# Fitting a helical minibinder to a WYL domain

The target was a WYL domain-containing protein from Brachyspira; domains of this family often occur in bacterial transcription regulators. The binder was a 93-residue bundle of helices. Nobody measured binding here: the structures and the effects alike came out of a prediction model.

Target sequence: MNKTNREEKSIYWSDNKLIKTTIHFNSNVAHYFKNRDYGFNQKIKKKLDDGSIIVNFDFSSFTEFRIFVSPWLGSFKIISPKKFNDELIEHLNYSLSIMNEENK

Starting binder sequence: SDYLEEALDIGLENPKGNPELLALFILTMLEALQEEGSSEEVLRDEERYERYDRNYERIIRAADESGLSERVRRRARAFREEFRRQYREAQRQ

This is the structural model for those sequences.
């Protein structure tokens, strides 16, 4: 719910309002999701001719989503929701800016 | 959380081929450890503190072994030192 307020940290799950997320995974990582169910209501929606796949997940928050997909950075695209795509791009840009500011 | 350690396991074994992508993954994991590790549940429980500290060590070792820049490696160590400082402060209260 309120993601920035430390006074309300920890106790608010968004379990009863899950965010349906659709992700396209490149062929080089598709085998992870074909071979294993990682939870989050993982469901393969489509297997494409080029070996890539489209997979649905349910996440309770952007933070949960961000942690989950991070092993595969560079090998996926977020089809929906747009908000997760925008937030991930913002997070990655922030991370890059921190690295560049201090690593000159 | 359970998926945090699983994500760390997968990412440290997944060959990225690109140091910048590895650094971004590492930063994501460091931020997640910091967010979860700032809780009283972790800072007041020595076993949980030690588990988080070991995960920081895993990240630092991965950064070192992958030859990431000195700046990235120094950043990872700073996250661990801040976590340790938080733990020491929690013990004084």
């Amino acid at each position: 719910m309120n993601k920035t307020n430390r006074e309300e940290k920890s106790i608010y799950w968004s379990d009863n309002k899950l965010i349906k997320t659709t992700i396209h995974f490149n062929s080089n990582v598709a085998h992870y999701f074909k071979n294993r169910d990682y939870g989050f209501n993982q469901k393969i929606k489509k297997k494409l001719d080029d070996g890539s796949i489209i997979v649905n997940f349910d996440f309770s928050s952007f933070t949960e989503f961000r942690i989950f997909v991070s092993p595969w950075l560079g090998s996926f695209k977020i089809i929906s929701p747009k908000k997760f795509n925008d937030e991930l791009i913002e997070h990655l840009n922030y991370s890059l800016s921190i690295m560049n500011e201090e690593n000159k | 959380s359970d998926y945090l350690e699983e994500a760390l396991d997968i990412g440290l074994e997944n060959p990225k081929g690109n140091p910048e992508l590895l650094a971004l993954f590492i930063l994501t994991m460091l931020e997640a450890l910091q967010e979860e590790g700032s809780s009283e549940e972790v800072l007041r429980d020595e076993e949980r503190y030690e588990r988080y500290d070991r995960n920081y060590e895993r990240i630092i070792r991965a950064a070192d072994e992958s030859g990431l820049s000195e700046r990235v490696r120094r950043r990872a160590r700073a996250f661990r030192e801040e976590f340790r400082r938080q733990y020491r402060e929690a013990q004084r209260q």

In the starting model, two binder helices did most of the work. On helix 1, Y3, A7 and I10 lay against a target surface that included F40, I67, P71 and W72, while E6 formed a salt bridge with the target's R36. On helix 2, L24 and L27 sat over the target helix carrying L92, S95, L96 and M99, and F25 and T28 reached S70. Helix 5 added R71 and R75 at the edge, near the target's E102 and I98. Each variant below was built on the running best at that moment, which at first was this design.

## 1. G11L with L24Y

The first variant carried two substitutions. G11, on helix 1, only grazed the target's P71. L24, on helix 2, packed against L92, L96 and M99 of the target.

In the event of G11L plus L24Y, predicted affinity for the target would probably decrease, and by a lot. The running best stayed as it was.

Y24 gained a hydrogen bond to the target's H91 but no longer touched L96 or M99, and L11 found no lasting contact. The likely reason is that one polar contact did not repay the lost greasy ones, though the pair was never separated.

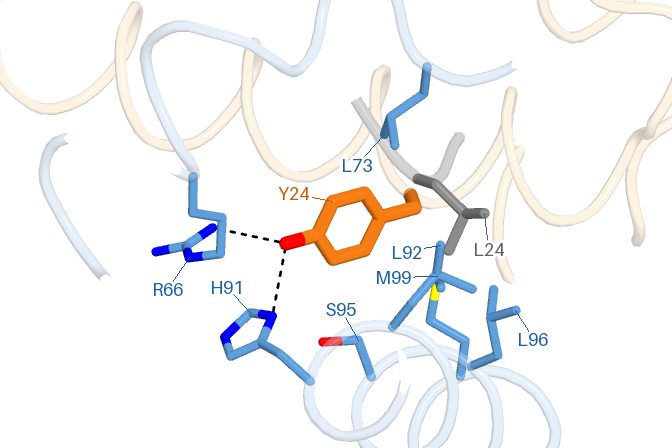
Close-up of L24Y, with the old side chain gray, the new one orange, and target residues including H91, L92, L96 and M99 blue. In every panel, a dashed line is a polar contact in that particular model; the text counts only contacts that most of the models share.

## 2. G11M with T28F

Next came G11M, at the same glycine, and T28F on helix 2. T28 touched the target's S70 and hydrogen-bonded to H91.

G11M and T28F together were predicted to make binding much weaker, so the running best was kept.

F28 spread over the target's R66, L73, L88, H91 and L92, and its backbone hydrogen-bonded to R66. M11 still only brushed P71. More contact did not mean a better prediction; perhaps the large ring was too bulky for this spot, but the contacts alone don't settle it.

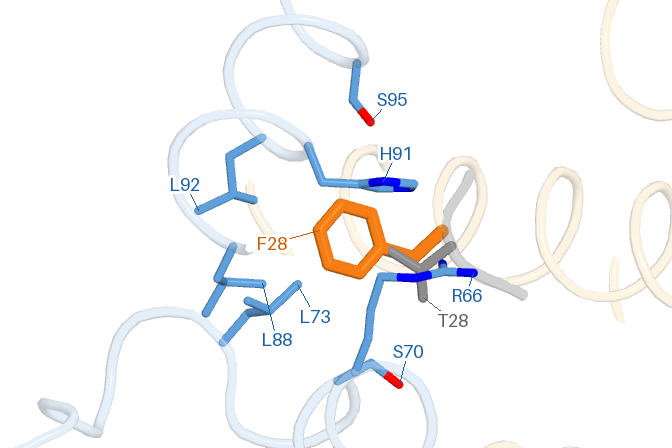
Close-up of T28F, with target residues including R66, S70, H91 and L92.

## 3. L21E with L24F

This variant changed two leucines on helix 2. L21 packed on the target's L73 and G74, and L24 on L92, L96 and M99.

Summary line: L21E, L24F and predicted binding to the target. Direction: downward, steeply. The running best did not move.

E21 kept only a light touch on L73 and G74. F24 shifted toward L73, L92 and S95, losing L96 and M99 just as Y24 had. A charge placed beside a greasy leucine probably didn't help either, but the two effects can't be told apart.

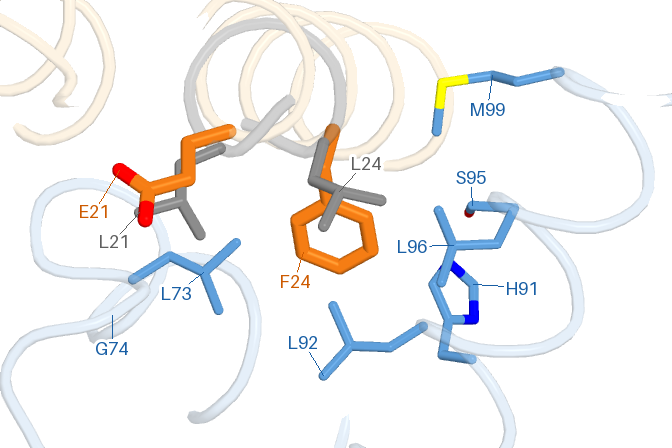
Close-up of L24F and L21E, with target residues including L73, L92, L96 and M99.

## 4. L27K with R74Q

L27, on helix 2, packed on the target's S95 and M99. R74, on helix 5, barely reached E102.

In the event of L27K and R74Q, predicted affinity would probably stay put. The running best was retained.

K27 gave up M99 but made a hydrogen bond to the target's S95, while Q74 had no lasting contact. A polar partner for a polar serine may have offset the lost greasy contact.

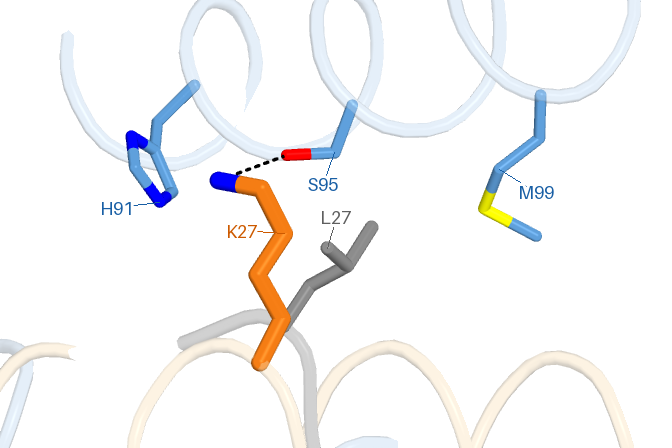
Close-up of L27K, with the target's H91, S95 and M99.

## 5. Y3R with L21T

Y3, near the start of helix 1, packed on the target's F40, E64 and I67. L21, on helix 2, covered L73 and G74.

Y3R with L21T was predicted to make binding no different, and the running best stood.

R3 held on to F40 and hydrogen-bonded to the backbone of the target's Y38. T21 only skimmed L73. An arginine is long enough to find new partners at an edge like this one, which may be why the change was tolerated.

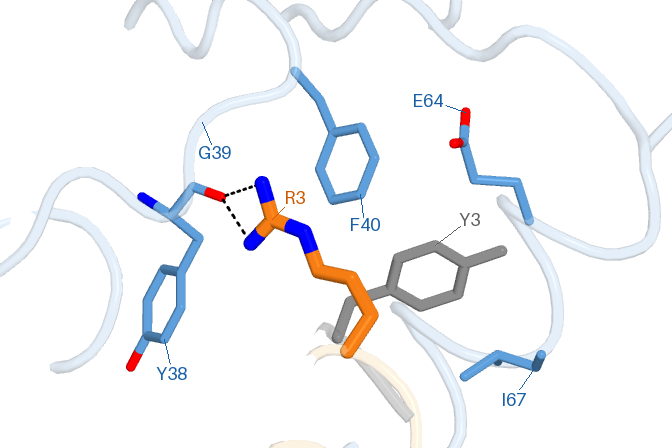
Close-up of Y3R, with target residues including Y38, F40, E64 and I67.

## 6. I10Y with R75M

I10, in the middle of helix 1's contact face, packed on the target's Y38, P71 and W72. R75, on helix 5, lay against I98.

Summary line: I10Y, R75M and predicted binding to the target. Direction: downward, by a wide margin. The running best remained.

Y10 picked up Y32 and a hydrogen bond to the target's R36, but lost W72. M75 still packed on I98. The contact list looks fairly balanced, so it doesn't explain so large a drop; the extra bulk of tyrosine is one possible cause.

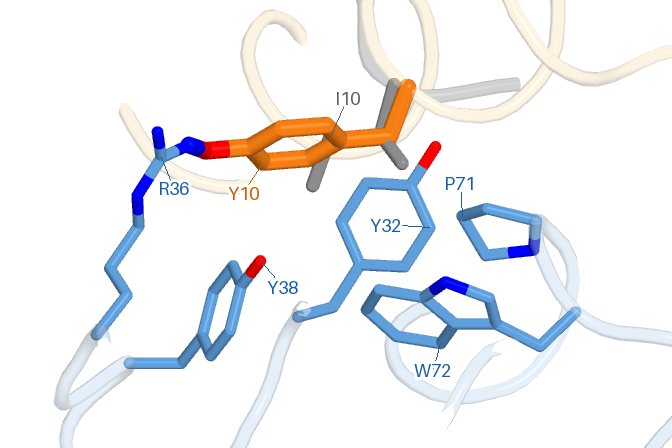
Close-up of I10Y, with target residues Y32, R36, Y38, P71 and W72.

## 7. L21T with F25W

L21T returned, this time beside F25W. F25, on helix 2, packed on the target's S70 and P71.

In the event of L21T and F25W, predicted affinity would probably decrease, and strongly. The running best was unchanged.

W25 kept S70 but lost P71, while T21 still packed on L73. Since L21T had passed without visible cost alongside Y3R, suspicion falls on the larger tryptophan, though the pairing leaves that unproven.

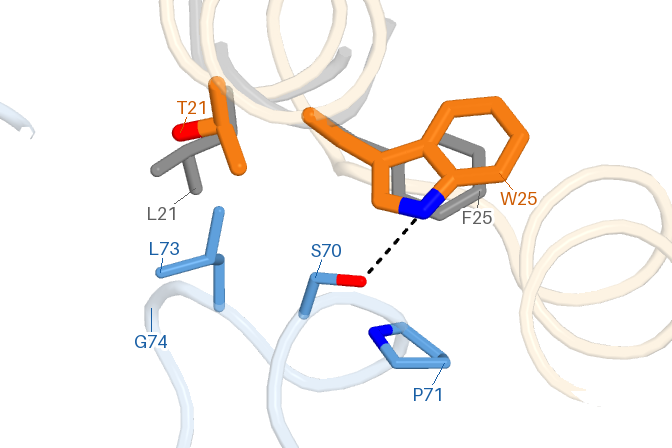
Close-up of F25W and L21T, with the target's S70, P71, L73 and G74.

## 8. Y3F with N14R and R71N

Three substitutions came together. Y3 packed on the target's F40, E64 and I67. N14, late in helix 1, hydrogen-bonded to the backbone of P71. R71, on helix 5, packed on E102.

Y3F, N14R and R71N were together predicted to make binding stronger. All three were carried forward in a new running best.

F3 now met the target's I67, F68 and W72. R14 kept the bond to the backbone of P71, added one to S75, and packed on V29, Y32 and W72. N71 hydrogen-bonded to the backbone of E101. The longer arginine's wider reach is a plausible contributor, but no single change can take the credit.

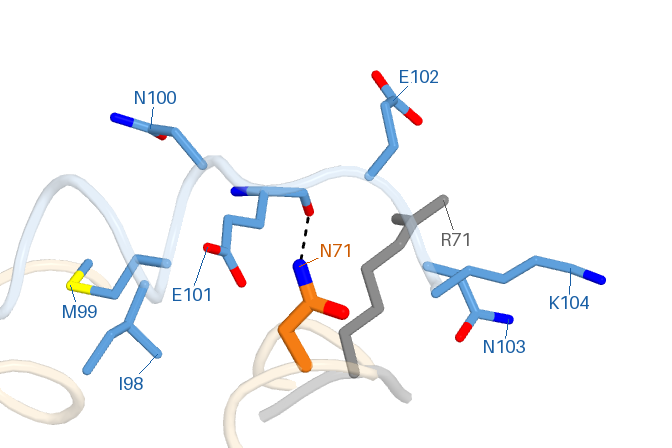
Close-up of R71N, with target residues including I98, E101 and E102.

## 9. E6K with F25W

E6, on helix 1, held its salt bridge with the target's R36 and also packed on Y38. F25W was tried again, now on the improved background, where F25 still touched S70 and P71.

Summary line: E6K, F25W and predicted binding to the target. Direction: downward, and far. The running best held.

K6 had no lasting contact, and W25 again kept S70 without P71. Putting a positive charge where a negative one had faced the target's arginine was probably unfavorable.

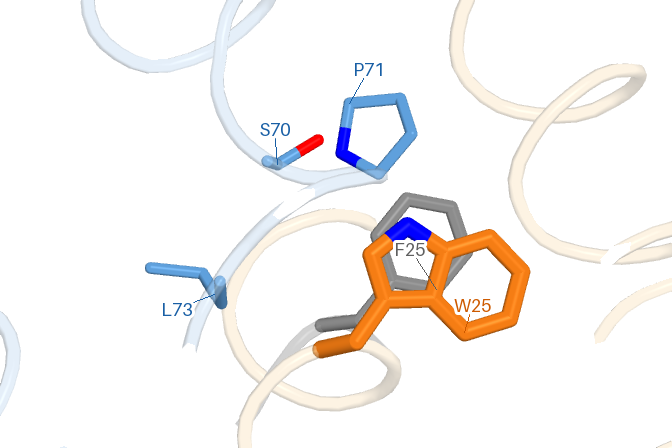
Close-up of F25W, with the target's S70, P71 and L73.

## 10. E6L with G11F

Here E6, with its salt bridge to the target's R36, became leucine, and G11, still only grazing P71, became phenylalanine.

In the event of E6L and G11F, predicted affinity would probably decrease sharply. The running best was not replaced.

L6 still packed on the target's Y38, and F11 gained real contact with P71. What went missing was the charge pairing with R36, which leucine cannot supply. That may be part of the loss, with F11's share unknown.

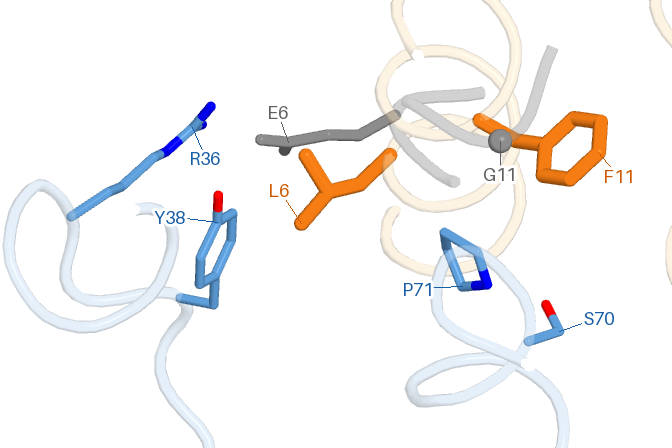
Close-up of E6L and G11F, with the target's R36, Y38, S70 and P71.

## 11. E20R with T28I

E20, early in helix 2, packed on the target's M99. T28 touched R66 and S70 and hydrogen-bonded to H91.

E20R together with T28I was predicted to make binding stronger. Both entered the running best.

R20 still packed on M99. I28 kept R66 and S70 but gave up the bond to the target's H91, which the binder's E31 now made instead. Isoleucine is greasy yet smaller than the phenylalanine tried here earlier, which may have suited the site; E20R's part remains open.

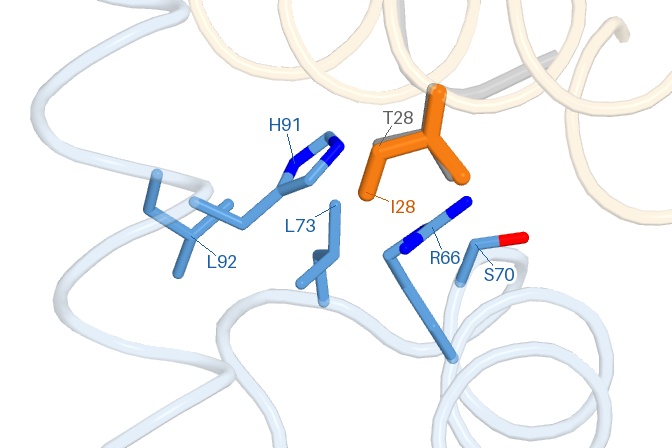
Close-up of T28I, with target residues R66, S70, L73, H91 and L92.

## 12. F3W with R74L

F3 packed on the target's Y38, I67, F68 and W72. R74, on helix 5, had no steady contact with the target.

Summary line: F3W, R74L and predicted binding to the target. Direction: none. The running best stayed.

W3 packed on Y38, F68, P71 and W72, and hydrogen-bonded to the backbone of the target's I67. L74 still touched nothing. One large aromatic ring apparently did much the same job as another.

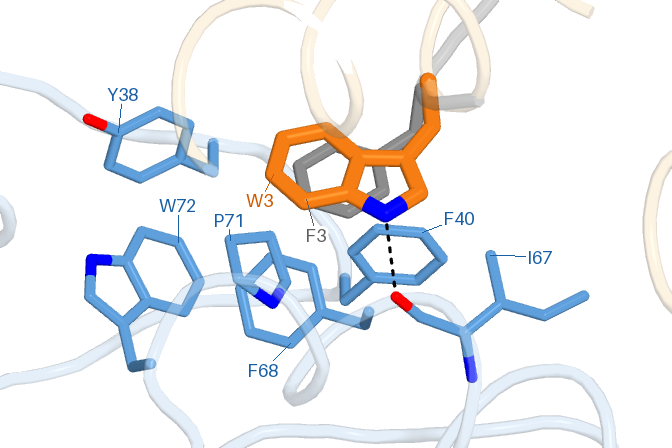
Close-up of F3W, with target residues including Y38, I67, F68 and W72.

## 13. R20M with R75K

R20 packed on the target's M99. R75, on helix 5, packed on I98 and hydrogen-bonded to Y94.

In the event of R20M and R75K, predicted affinity would probably stay put. The running best was left alone.

M20 still packed on M99, and K75 kept I98 but not the bond to Y94. Both replacements were long side chains able to hold the main contact, which likely explains the flat result.

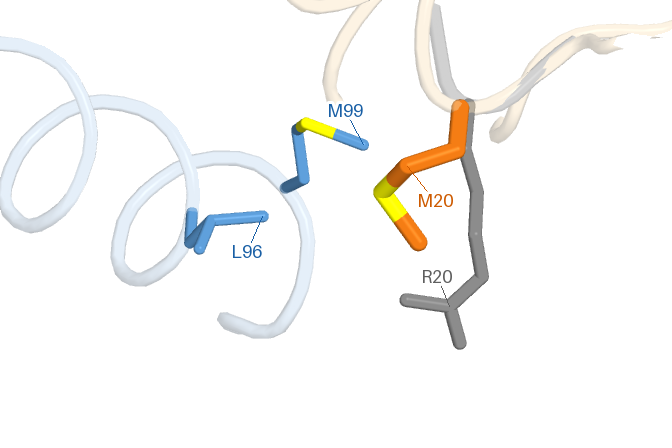
Close-up of R20M, with the target's L96 and M99.

## 14. E31F with R74L

E31, on helix 2, hydrogen-bonded to the target's H91. R74L appeared again, at a residue out of reach of the target.

E31F with R74L was predicted to make binding no different, and the running best stood.

F31 traded the hydrogen bond for packing on the target's H91, Y94 and I98. Aromatic contact may simply have compensated for the lost polar one.

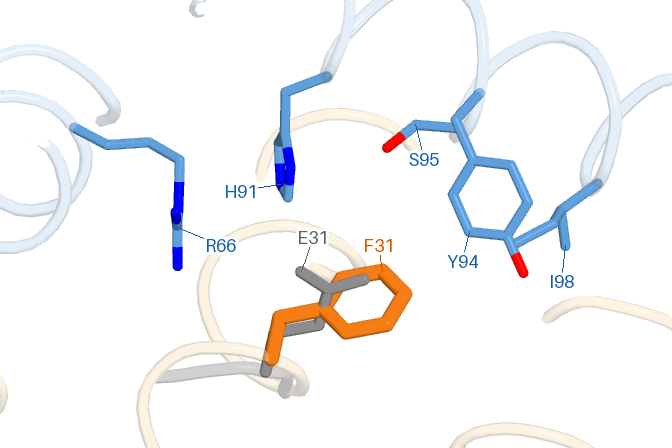
Close-up of E31F, with target residues including H91, Y94 and I98.

## 15. P15F with N71R

P15, at the end of helix 1, had no steady contact. N71, on helix 5, hydrogen-bonded to the backbone of the target's I98; N71R put the starting arginine back.

Summary line: P15F, N71R and predicted binding to the target. Direction: upward. Both joined the running best.

F15 packed on the target's P71 and L73. R71 packed on I98 and E101, formed a salt bridge with E101, and hydrogen-bonded to its backbone. New greasy contact at one end and paired opposite charges at the other are both reasonable causes, not separable here.

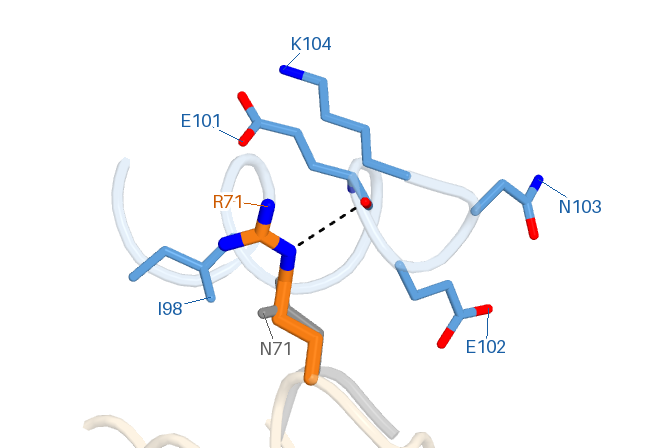
Close-up of N71R, with target residues including I98, E101 and E102.

## 16. L33V with D45N

Neither L33, on helix 2, nor D45, in a loop, had any steady contact with the target.

In the event of L33V and D45N, predicted affinity would probably stay put. The running best was kept.

V33 and N45 made no lasting contact either. Small changes away from the interface would be expected to matter little.

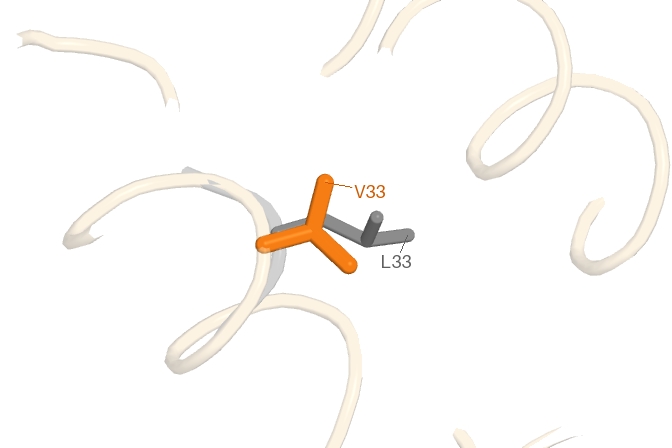
Close-up of L33V; no target residue is close enough to be drawn.

## 17. E6V with G11N and L24G

This variant altered three positions. E6 held its salt bridge with the target's R36, G11 barely met P71, and L24 packed on L73, L92, L96 and M99.

E6V, G11N and L24G were together predicted to make binding far weaker. The running best did not change.

The model could not place this binder reliably, so there are no new contacts to interpret. Removing a charge partner and a large greasy side chain at once is a likely cause, with the shares unknown.

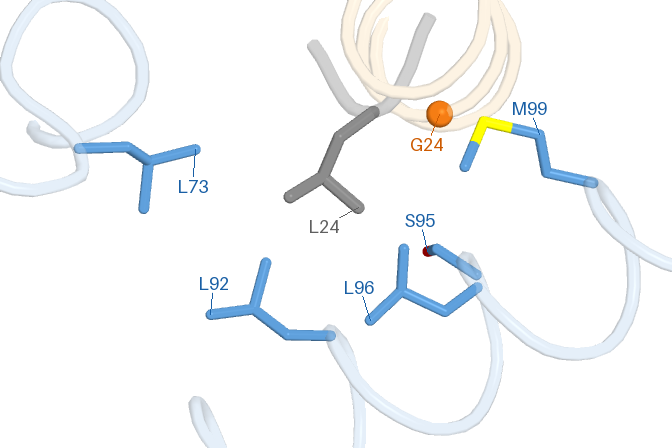
Close-up of L24G, with target residues including L73, L92, L96 and M99.

## 18. F3Y with E35Y

F3 packed on the target's Y38, F40 and F68. E35, on helix 2, formed a salt bridge with R66 and a hydrogen bond to T63.

Summary line: F3Y, E35Y and predicted binding to the target. Direction: none. The running best was unaltered.

Y3 kept those three contacts, added I67, and hydrogen-bonded to the backbone of F68. Y35 lost the target, but the binder's E31 took over the salt bridge with R66, which may have covered the loss.

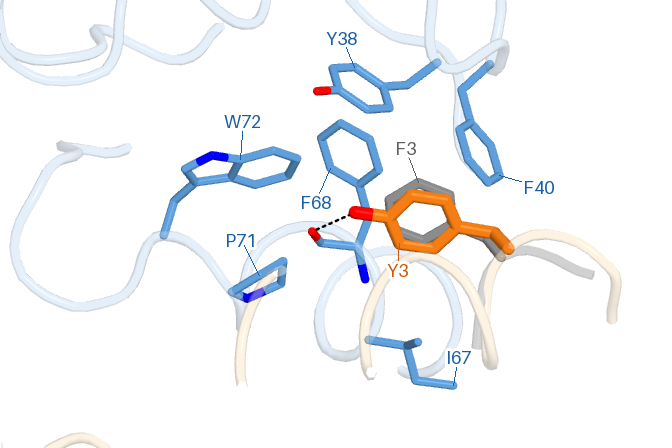
Close-up of F3Y, with target residues including Y38, F40, I67 and F68.

## The final design

The overall best was the variant that brought in P15F and N71R. Compared with the start it carried Y3F, N14R, P15F, E20R and T28I, with R71 back at its original identity. Its predicted advantage over the starting design was large, and its modelled interface was confident.

Final binder sequence: SDFLEEALDIGLERFKGNPRLLALFILIMLEALQEEGSSEEVLRDEERYERYDRNYERIIRAADESGLSERVRRRARAFREEFRRQYREAQRQ

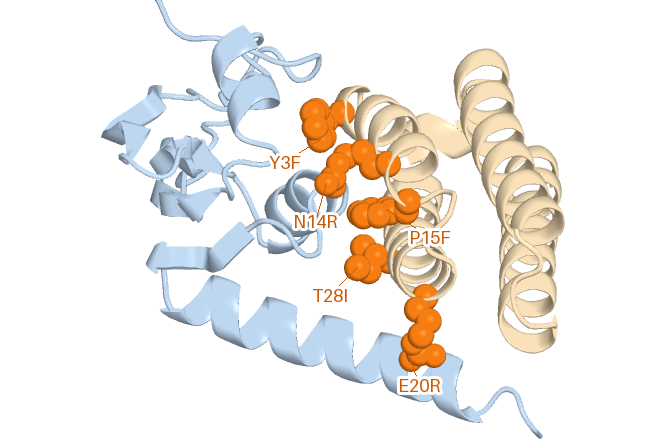
The whole final complex, target pale blue and binder pale orange, with side chains that differ from the start as orange spheres.

## What this target wants from a binder

The predictions favor a greasy core on helix 2. Leucine at 24 reached the target's L92, L96 and M99, and every variant that replaced it, with tyrosine, phenylalanine or glycine, fell far behind, always in company with another change. Phenylalanine at 25 looked better than tryptophan, which appeared in two poor variants. At 28, isoleucine featured in a gain and phenylalanine in a loss, so a medium-sized greasy side chain seems the safer choice.

On helix 1, the predictions favor glutamate at 6, facing the target's R36: lysine, leucine and valine there all came with large losses. Isoleucine at 10 is worth keeping, on the evidence of one paired test. Glycine at 11 is best left alone, since every variant that changed it did badly, though never by itself. Position 3 was forgiving: aromatic residues all served, and even arginine was tolerated. Arginine at 14 and phenylalanine at 15, both near the target's P71, each arrived in a winning group.

At the edge, arginine at 71 suits the target's acidic E101, although asparagine also featured in a gain. Positions 20, 27, 31 and 35 accepted quite different side chains, and 74 hardly mattered.

Above all, avoid counting contacts as if each were worth the same. Several variants gained hydrogen bonds or packing and were still predicted to bind far less well.